# Mutating a nanobody against a ParE-like toxin

The target was a ParE-like toxin domain from a type II toxin-antitoxin system of Gammaproteobacteria: MSDEQNEIDVYESRRFTSALKKLSDSQLKIVEDEIDVIIKTPEIGVAKKGDLSHIRVHKFDVTNSQALLGYCWNETSIEIYLLS

The starting binder was a 125-residue nanobody (VHH): DVQLVESGGGSVQAGGSLRLSCAASGKTSSIAIMGWFRQAPGKEREGVAAGLRSSGIRYYADSVKGRFTVSLDNAENTVYLQMNSLKPEDTALYYCAAATRDLLYGGLERLYAYWGQGTQVTVSS

Residues are numbered sequentially along each chain, without an antibody numbering scheme. The site had two parts. Target residues Ile8 to Glu12 formed an exposed strand, which paired with the binder's CDR2 and adjoining framework. Beside it, the target's helices presented Phe16, Leu20, Leu28 and Ile35 to CDR3, bordered by the acidic Asp25, Glu32 and Asp36.

All structures and outcomes here were computed, and none was confirmed by experiment. Each design was compared with the parent sequence, the best found up to that point, and its mutations were carried forward only if it did better.

## Design 1

Two CDR3 mutations were made, Leu103 to Gly and Tyr105 to Met. Leu103 had grazed target Glu32, while Tyr105 had lain against target Leu20, Leu28 and Glu32, hydrogen bonding to the Leu28 backbone. The model expected binding to hold. Met105 lost that bond but also reached target Phe16, Val31 and Ile35, so wider nonpolar contact may have offset the loss.

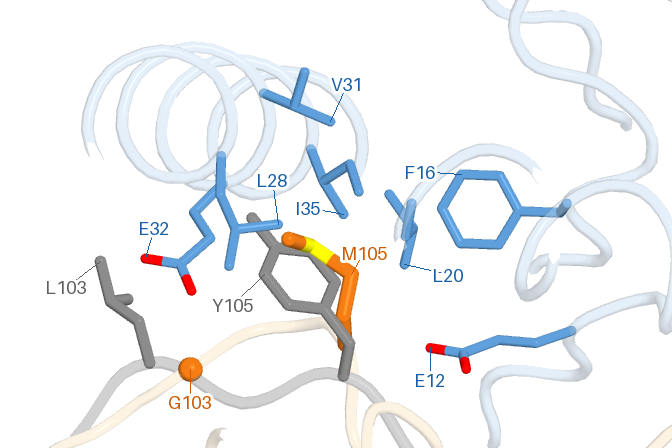
Tyr105 to Met and Leu103 to Gly near target Phe16, Leu20, Leu28 and Ile35, with old side chains gray, new ones orange and target residues blue. Only one of the repeated predictions is pictured each time, with dashes for its possible hydrogen bonds; the discussion ignores those that don't recur across predictions.

## Design 2

Leu104, a CDR3 residue only brushing target Glu32, was mutated to His. The change was predicted to enhance affinity, and this design became the parent sequence. His104 rested against target Glu32 and Asp36, although binder Gly56 lost its backbone bond to target Ile8. Fuller contact with the helix probably explained the gain.

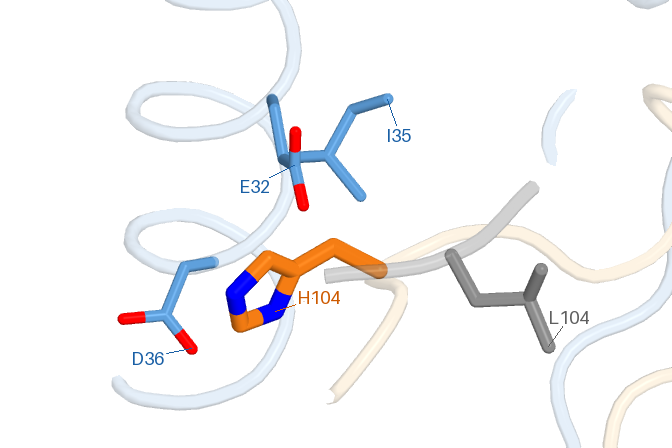
Leu104 to His beside target Glu32, Ile35 and Asp36.

## Design 3

Ser55 in CDR2, which had no lasting contact with the target, was mutated to Gly. The modelled binder became neither tighter nor weaker. Binder Gly56 regained its bond to target Ile8, but position 55 stayed clear of the interface, where a side chain presumably mattered little.

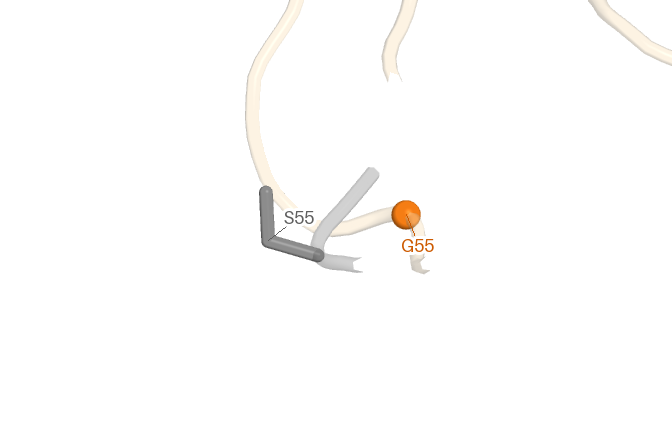
Ser55 to Gly, with no target residue near enough to draw.

## Design 4

This design combined Leu103 to Phe and Arg110 to Glu in CDR3. Leu103 had skimmed target Glu32; Arg110 had formed a salt bridge with target Asp25 and hydrogen bonds to the Lys21 and Leu23 backbone. The predicted effect on binding was unfavorable. Phe103 added no real contact, Glu110 kept none of the arginine's bonds, and binder Glu44 lost its salt bridge to target Lys21. Reversing the charge near target Asp25 was a plausible cause, though it was not tested alone.

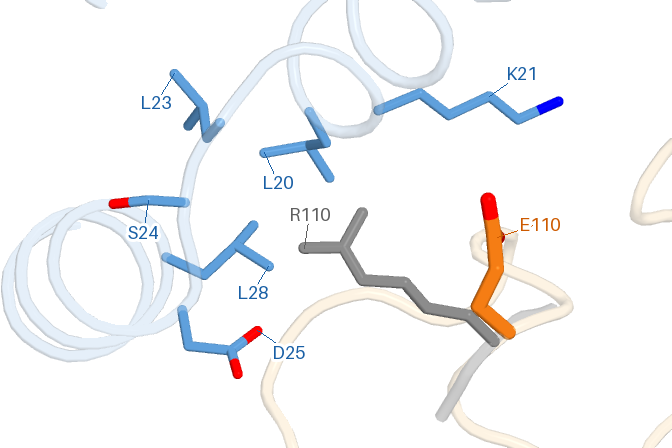
Arg110 to Glu near target Lys21, Leu23 and Asp25.

## Design 5

In CDR2, Arg58 and Tyr59 were both mutated to Lys. Arg58 had made backbone bonds to target Ile8 and Val10 and a salt bridge to Asp9; Tyr59 had covered target Val10 and Glu12. Predicted binding went down. Lys58 kept only the backbone bonds. Lys59 formed salt bridges with target Glu12 and Glu32, but binder Gly106 and Gly107 lost their bonds to the former, and Arg101 its bridge to the latter. The lysine may have competed with CDR3 for these partners.

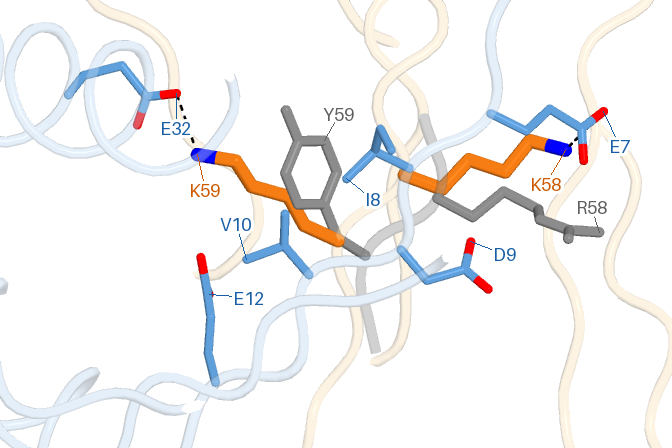
Arg58 to Lys and Tyr59 to Lys near target Asp9, Val10, Glu12 and Glu32.

## Design 6

Tyr59 to Phe was paired with Tyr105 to Ile. In the parent sequence, Tyr59 had touched target Val10 and Glu12, and Tyr105 target Leu20, Leu28, Glu32 and Ile35. Computed affinity came out ahead, making this the new parent sequence. Phe59 stayed on target Val10, and Ile105 settled against target Phe16, Leu20 and Ile35. Backbone bonds formed from binder Gly56 to target Ile8 and from binder His104 to target Glu32. Wholly nonpolar side chains may have suited these hydrophobic surfaces, but neither mutation could be credited alone.

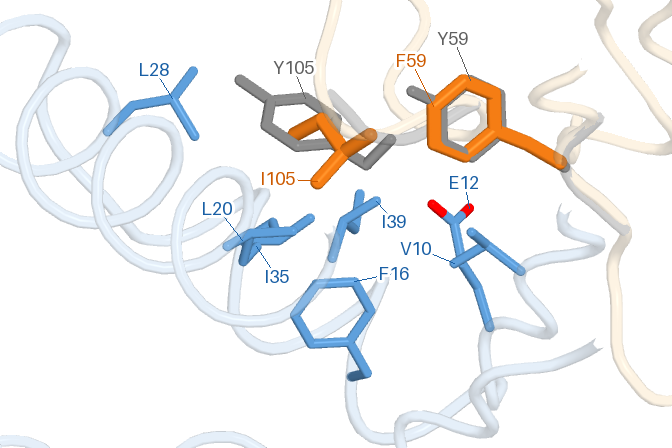
Tyr59 to Phe and Tyr105 to Ile near target Val10, Phe16, Leu20 and Ile35.

## Design 7

Gly106 in CDR3, whose backbone had hydrogen bonded to target Glu12, was mutated to Tyr. The model expected binding to fall. The ring lay against Glu12, but the bond disappeared, as did binder Asp62's contacts with that residue and Gly56's bond to target Ile8. A bulky side chain seemed to disturb the strand pairing.

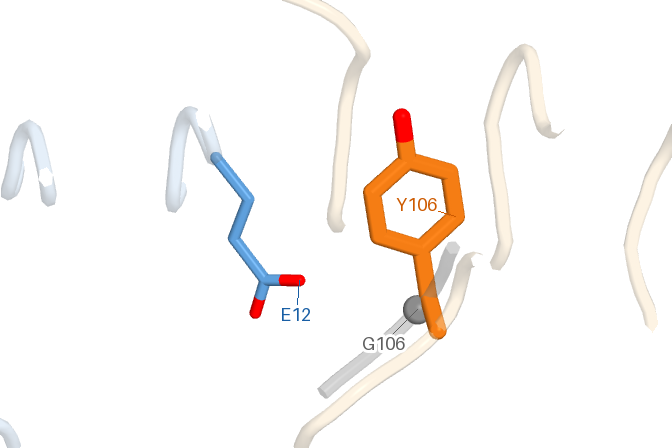
Gly106 to Tyr beside target Glu12.

## Design 8

Asp102 in CDR3, in only marginal contact with target Glu32, was mutated to Leu. The change was predicted to be neutral for affinity. Leu102 was equally peripheral, which probably explained why removing a negative charge made no clear difference.

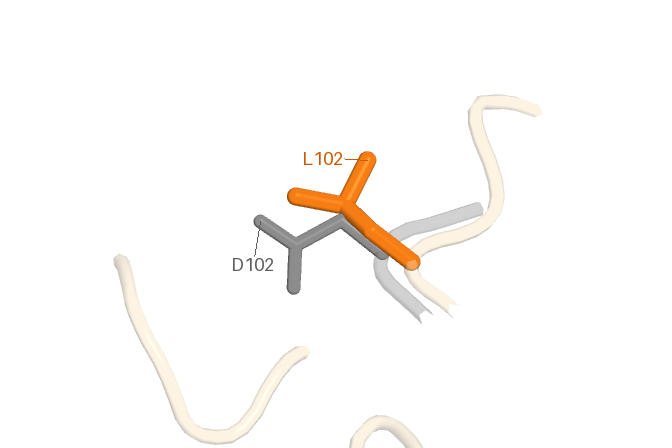
Asp102 to Leu, with no target residue near enough to draw.

## Design 9

Gly56 and Arg58 in CDR2 were both mutated to Tyr. Gly56 had paired with the backbone of target Ile8, and Arg58 with that of Ile8 and Val10, while also forming salt bridges to target Glu7 and Asp9. The modelled binder was neither stronger nor weaker. The bridges were gone, but both rings touched target Glu7, Tyr56 reached target Gln5, and the backbone bonds survived. Strand pairing apparently mattered more here than charge.

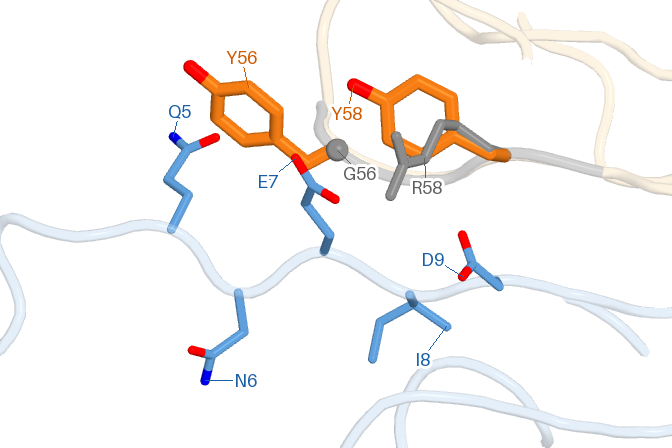
Gly56 to Tyr and Arg58 to Tyr along target Gln5 to Asp9.

## Design 10

The mutations were Asp102 to Asn and His104 to Asp. Asp102 had grazed target Glu32; His104 had rested on target Glu32 and Asp36, with a backbone bond to Glu32. The predicted effect was neutral. Asn102 made no stable contact, while Asp104 kept the histidine's contacts and added target Ile35. These may have balanced the repulsion expected from placing a carboxylate beside two others.

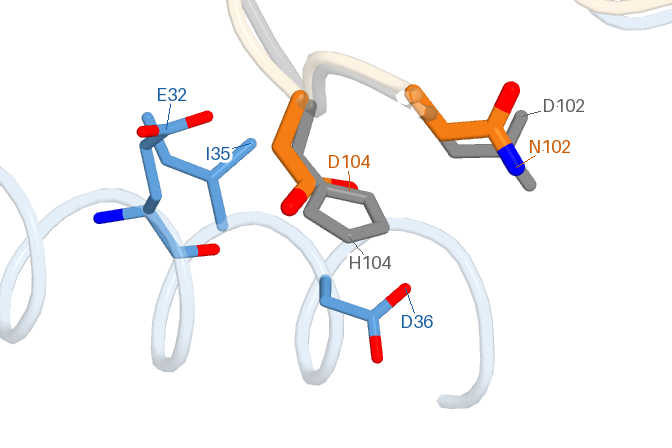
His104 to Asp and Asp102 to Asn near target Glu32, Ile35 and Asp36.

## Design 11

Gly56 to Asn was combined with Leu108 to Val. Gly56 had bonded to the target Ile8 backbone, and Leu108 in CDR3 had spanned target Leu20, Lys21 and Leu28. Predicted binding stayed put. Asn56 added a hydrogen bond to the target Asn6 backbone, while the shorter Val108 reached only target Leu20. Binder Ile105 picked up target Leu28, but binder Glu44 and Arg58 each lost a salt bridge. Gains and losses perhaps cancelled.

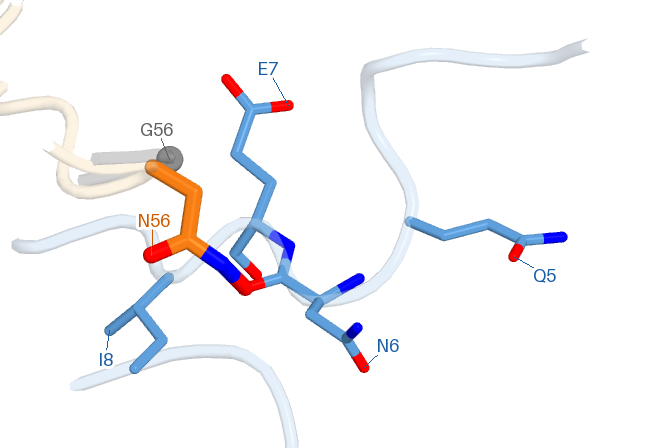
Gly56 to Asn beside target Asn6, Glu7 and Ile8.

## Design 12

In CDR3, Ile105 was mutated to Val and Gly107 to Asn. Ile105 had contacted target Phe16, Leu20 and Ile35, and the Gly107 backbone had bonded to target Glu12. Computed affinity came out even with the parent sequence. Val105 traded target Ile35 for Glu32, and Asn107 added a side-chain hydrogen bond to target Glu12. Both positions seemed to tolerate modest changes in size.

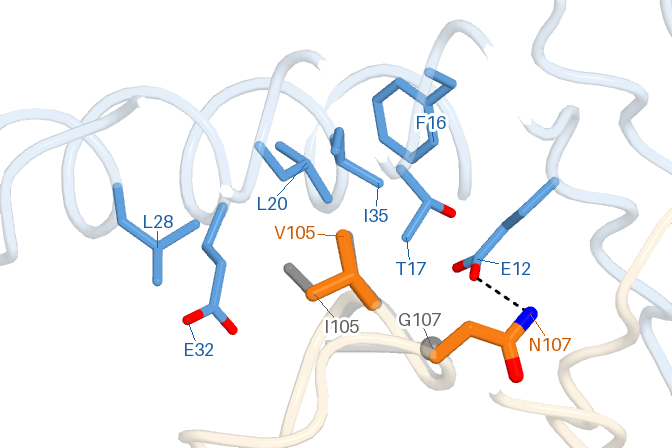
Ile105 to Val and Gly107 to Asn near target Glu12, Phe16, Leu20 and Glu32.

## Design 13

His104, which had sat on target Glu32 and Asp36, and Ile105, on target Phe16, Leu20 and Ile35, were both mutated to Leu. The model expected little change in binding. Leu105 exchanged target Phe16 for Glu32. Leu104, unlike the starting leucine, made all the histidine's contacts, suggesting that placement against the helix counted for more than side-chain identity.

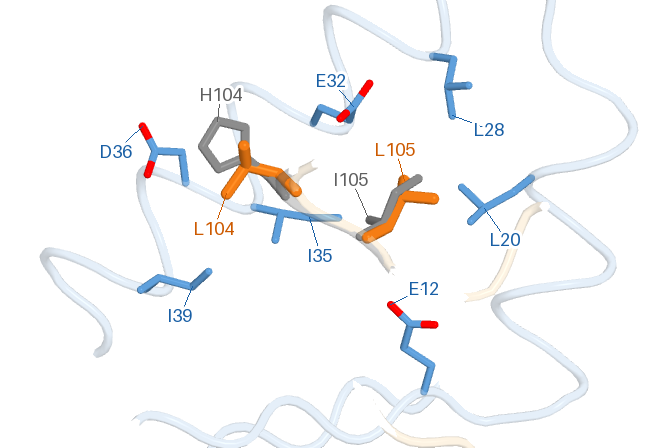
His104 to Leu and Ile105 to Leu near target Leu20, Glu32, Ile35 and Asp36.

## Design 14

This design carried Phe59 to Gly in CDR2 and Leu111 to Val in CDR3. Phe59 had covered target Val10, and Leu111 target Leu28. The pair was predicted to reduce affinity sharply. Both smaller residues scarcely reached their partners. Lost hydrophobic burial was the likely cause, and glycine may also have loosened the binder's strand, but the two mutations' shares could not be separated.

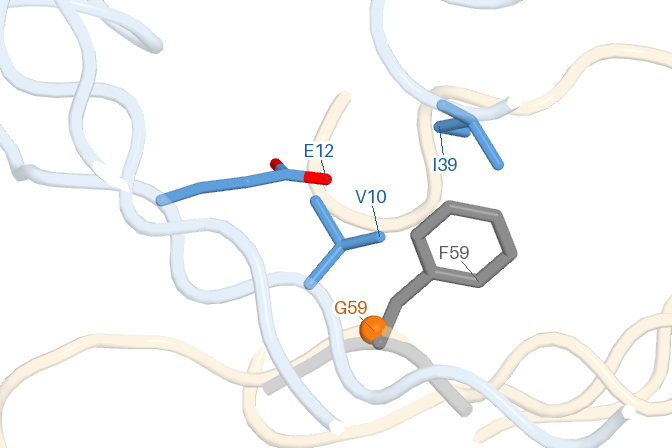
Phe59 to Gly near target Val10, Glu12 and Ile39.

## Design 15

His104 to Asp was made alone, replacing the ring that had lain on target Glu32 and Asp36. The modelled binder held about as tightly as before. Asp104 again kept the backbone bond to target Glu32 and reached Ile35, while binder Ile105 slipped off target Phe16. Charge evidently did not dominate at position 104.

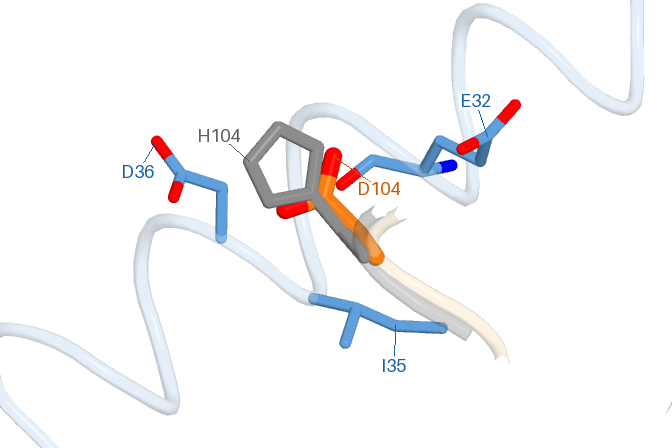
His104 to Asp beside target Glu32, Ile35 and Asp36.

## Design 16

Gly56, paired with the target Ile8 backbone, was mutated to Phe, and Ile105, against target Phe16, Leu20 and Ile35, to Leu. The computed verdict was neutral. Phe56 kept the pairing and touched target Glu7, Leu105 lost target Phe16, and binder Arg58 lost its bridge to target Asp9. The retained backbone bond and nonpolar contacts probably sufficed.

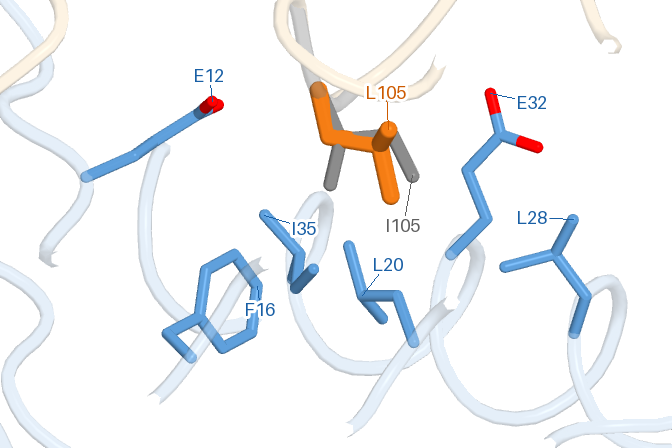
Ile105 to Leu among target Phe16, Leu20, Leu28 and Ile35.

## Design 17

Gly106, with its backbone bond to target Glu12, was mutated to Pro. Predicted binding dropped. Pro106 hardly touched Glu12, and binder Gly107 also lost its bond to that residue. Proline has no amide hydrogen to donate and restricts the backbone, either of which could have disrupted the loop's hold.

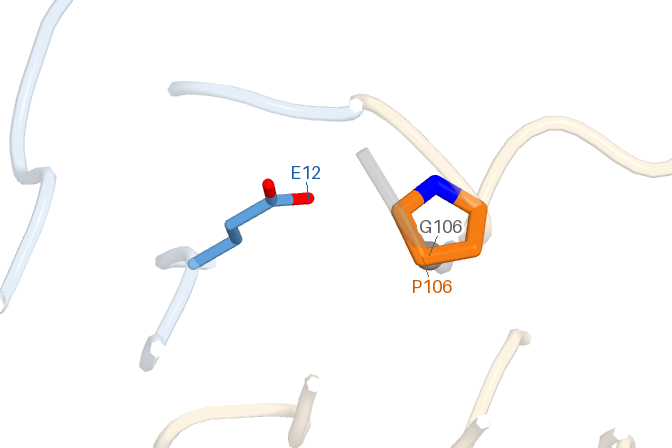
Gly106 to Pro beside target Glu12.

## Design 18

Gly106 to Pro was combined with Arg110 to Gln. Gly106 had bonded to target Glu12, and Arg110 to target Asp25 and the Leu23 backbone. Computed affinity came out behind the parent sequence. Both CDR3 backbone bonds to target Glu12 again vanished, and the uncharged Gln110 merely brushed target Leu28. Since proline alone had been unfavorable, the cost of losing the arginine remained uncertain.

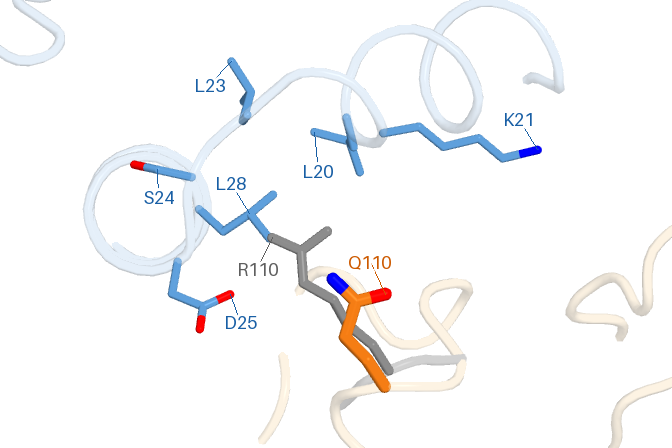
Arg110 to Gln near target Leu23, Asp25 and Leu28.

## Design 19

The mutations were Arg101 to Lys and Gly106 to His, both in CDR3. Arg101 had formed a salt bridge with target Glu32, and Gly106 a backbone bond to target Glu12. The model expected binding to weaken. His106 kept that bond, but the shorter Lys101 had no steady partner, and binder His104 no longer rested on target Glu32. The lost bridge, crowding at position 106, or both could have been responsible.

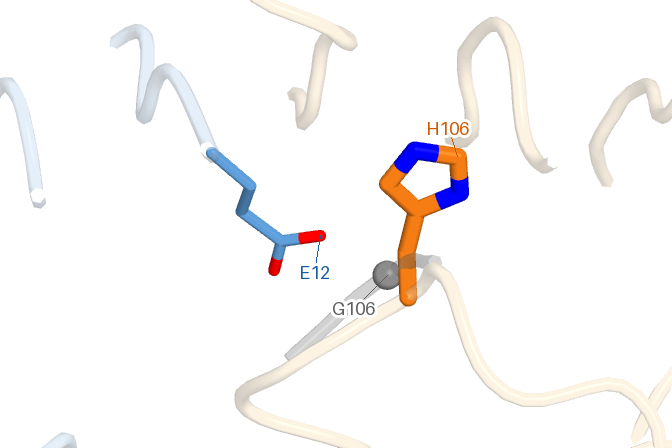
Gly106 to His beside target Glu12.

## What the predictions favored

Design 6 was the best overall. It carried Tyr59 to Phe, Leu104 to His and Tyr105 to Ile, had a confidently modelled interface, and was predicted to bind far better than the starting nanobody.

Its sequence was: DVQLVESGGGSVQAGGSLRLSCAASGKTSSIAIMGWFRQAPGKEREGVAAGLRSSGIRFYADSVKGRFTVSLDNAENTVYLQMNSLKPEDTALYYCAAATRDLHIGGLERLYAYWGQGTQVTVSS

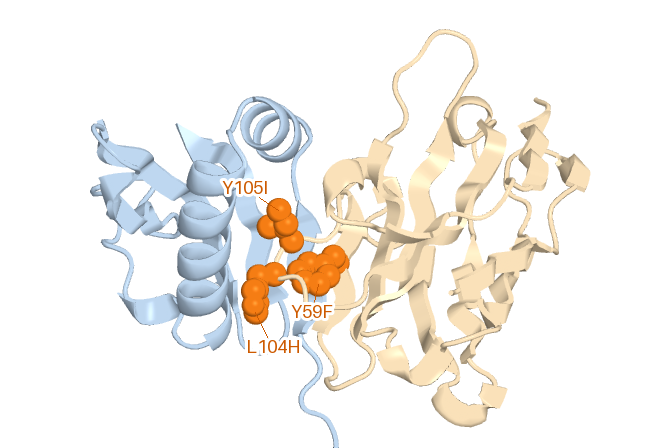
The final complex, with the target pale blue, the binder pale orange and the side chains that differ from the start as orange spheres.

The predictions favored a binder that paired its backbone with the target's strand at Ile8, Val10 and Glu12, using binder positions 56, 58, 60 and 62. Side chains at 56 and 58 could vary while that pairing held. The target's hydrophobic surfaces suited Phe59 over Val10, an aliphatic residue at binder position 105 against Leu20 and its neighbors, and Leu111 over Leu28. Binder position 104 did well when seated on target Glu32 and Asp36, whether as His, Asp or Leu.

The predictions also favored keeping binder Gly106 beside target Glu12, since every design with a bulky or rigid replacement fared worse. Binder Arg101 and Arg110 appeared worth retaining opposite target Glu32 and Asp25, although neither was mutated alone. The changes to avoid were shrinking binder positions 59 and 111 together, placing lysines at 58 and 59, and adding any contact at the expense of the backbone bonds to target Glu12.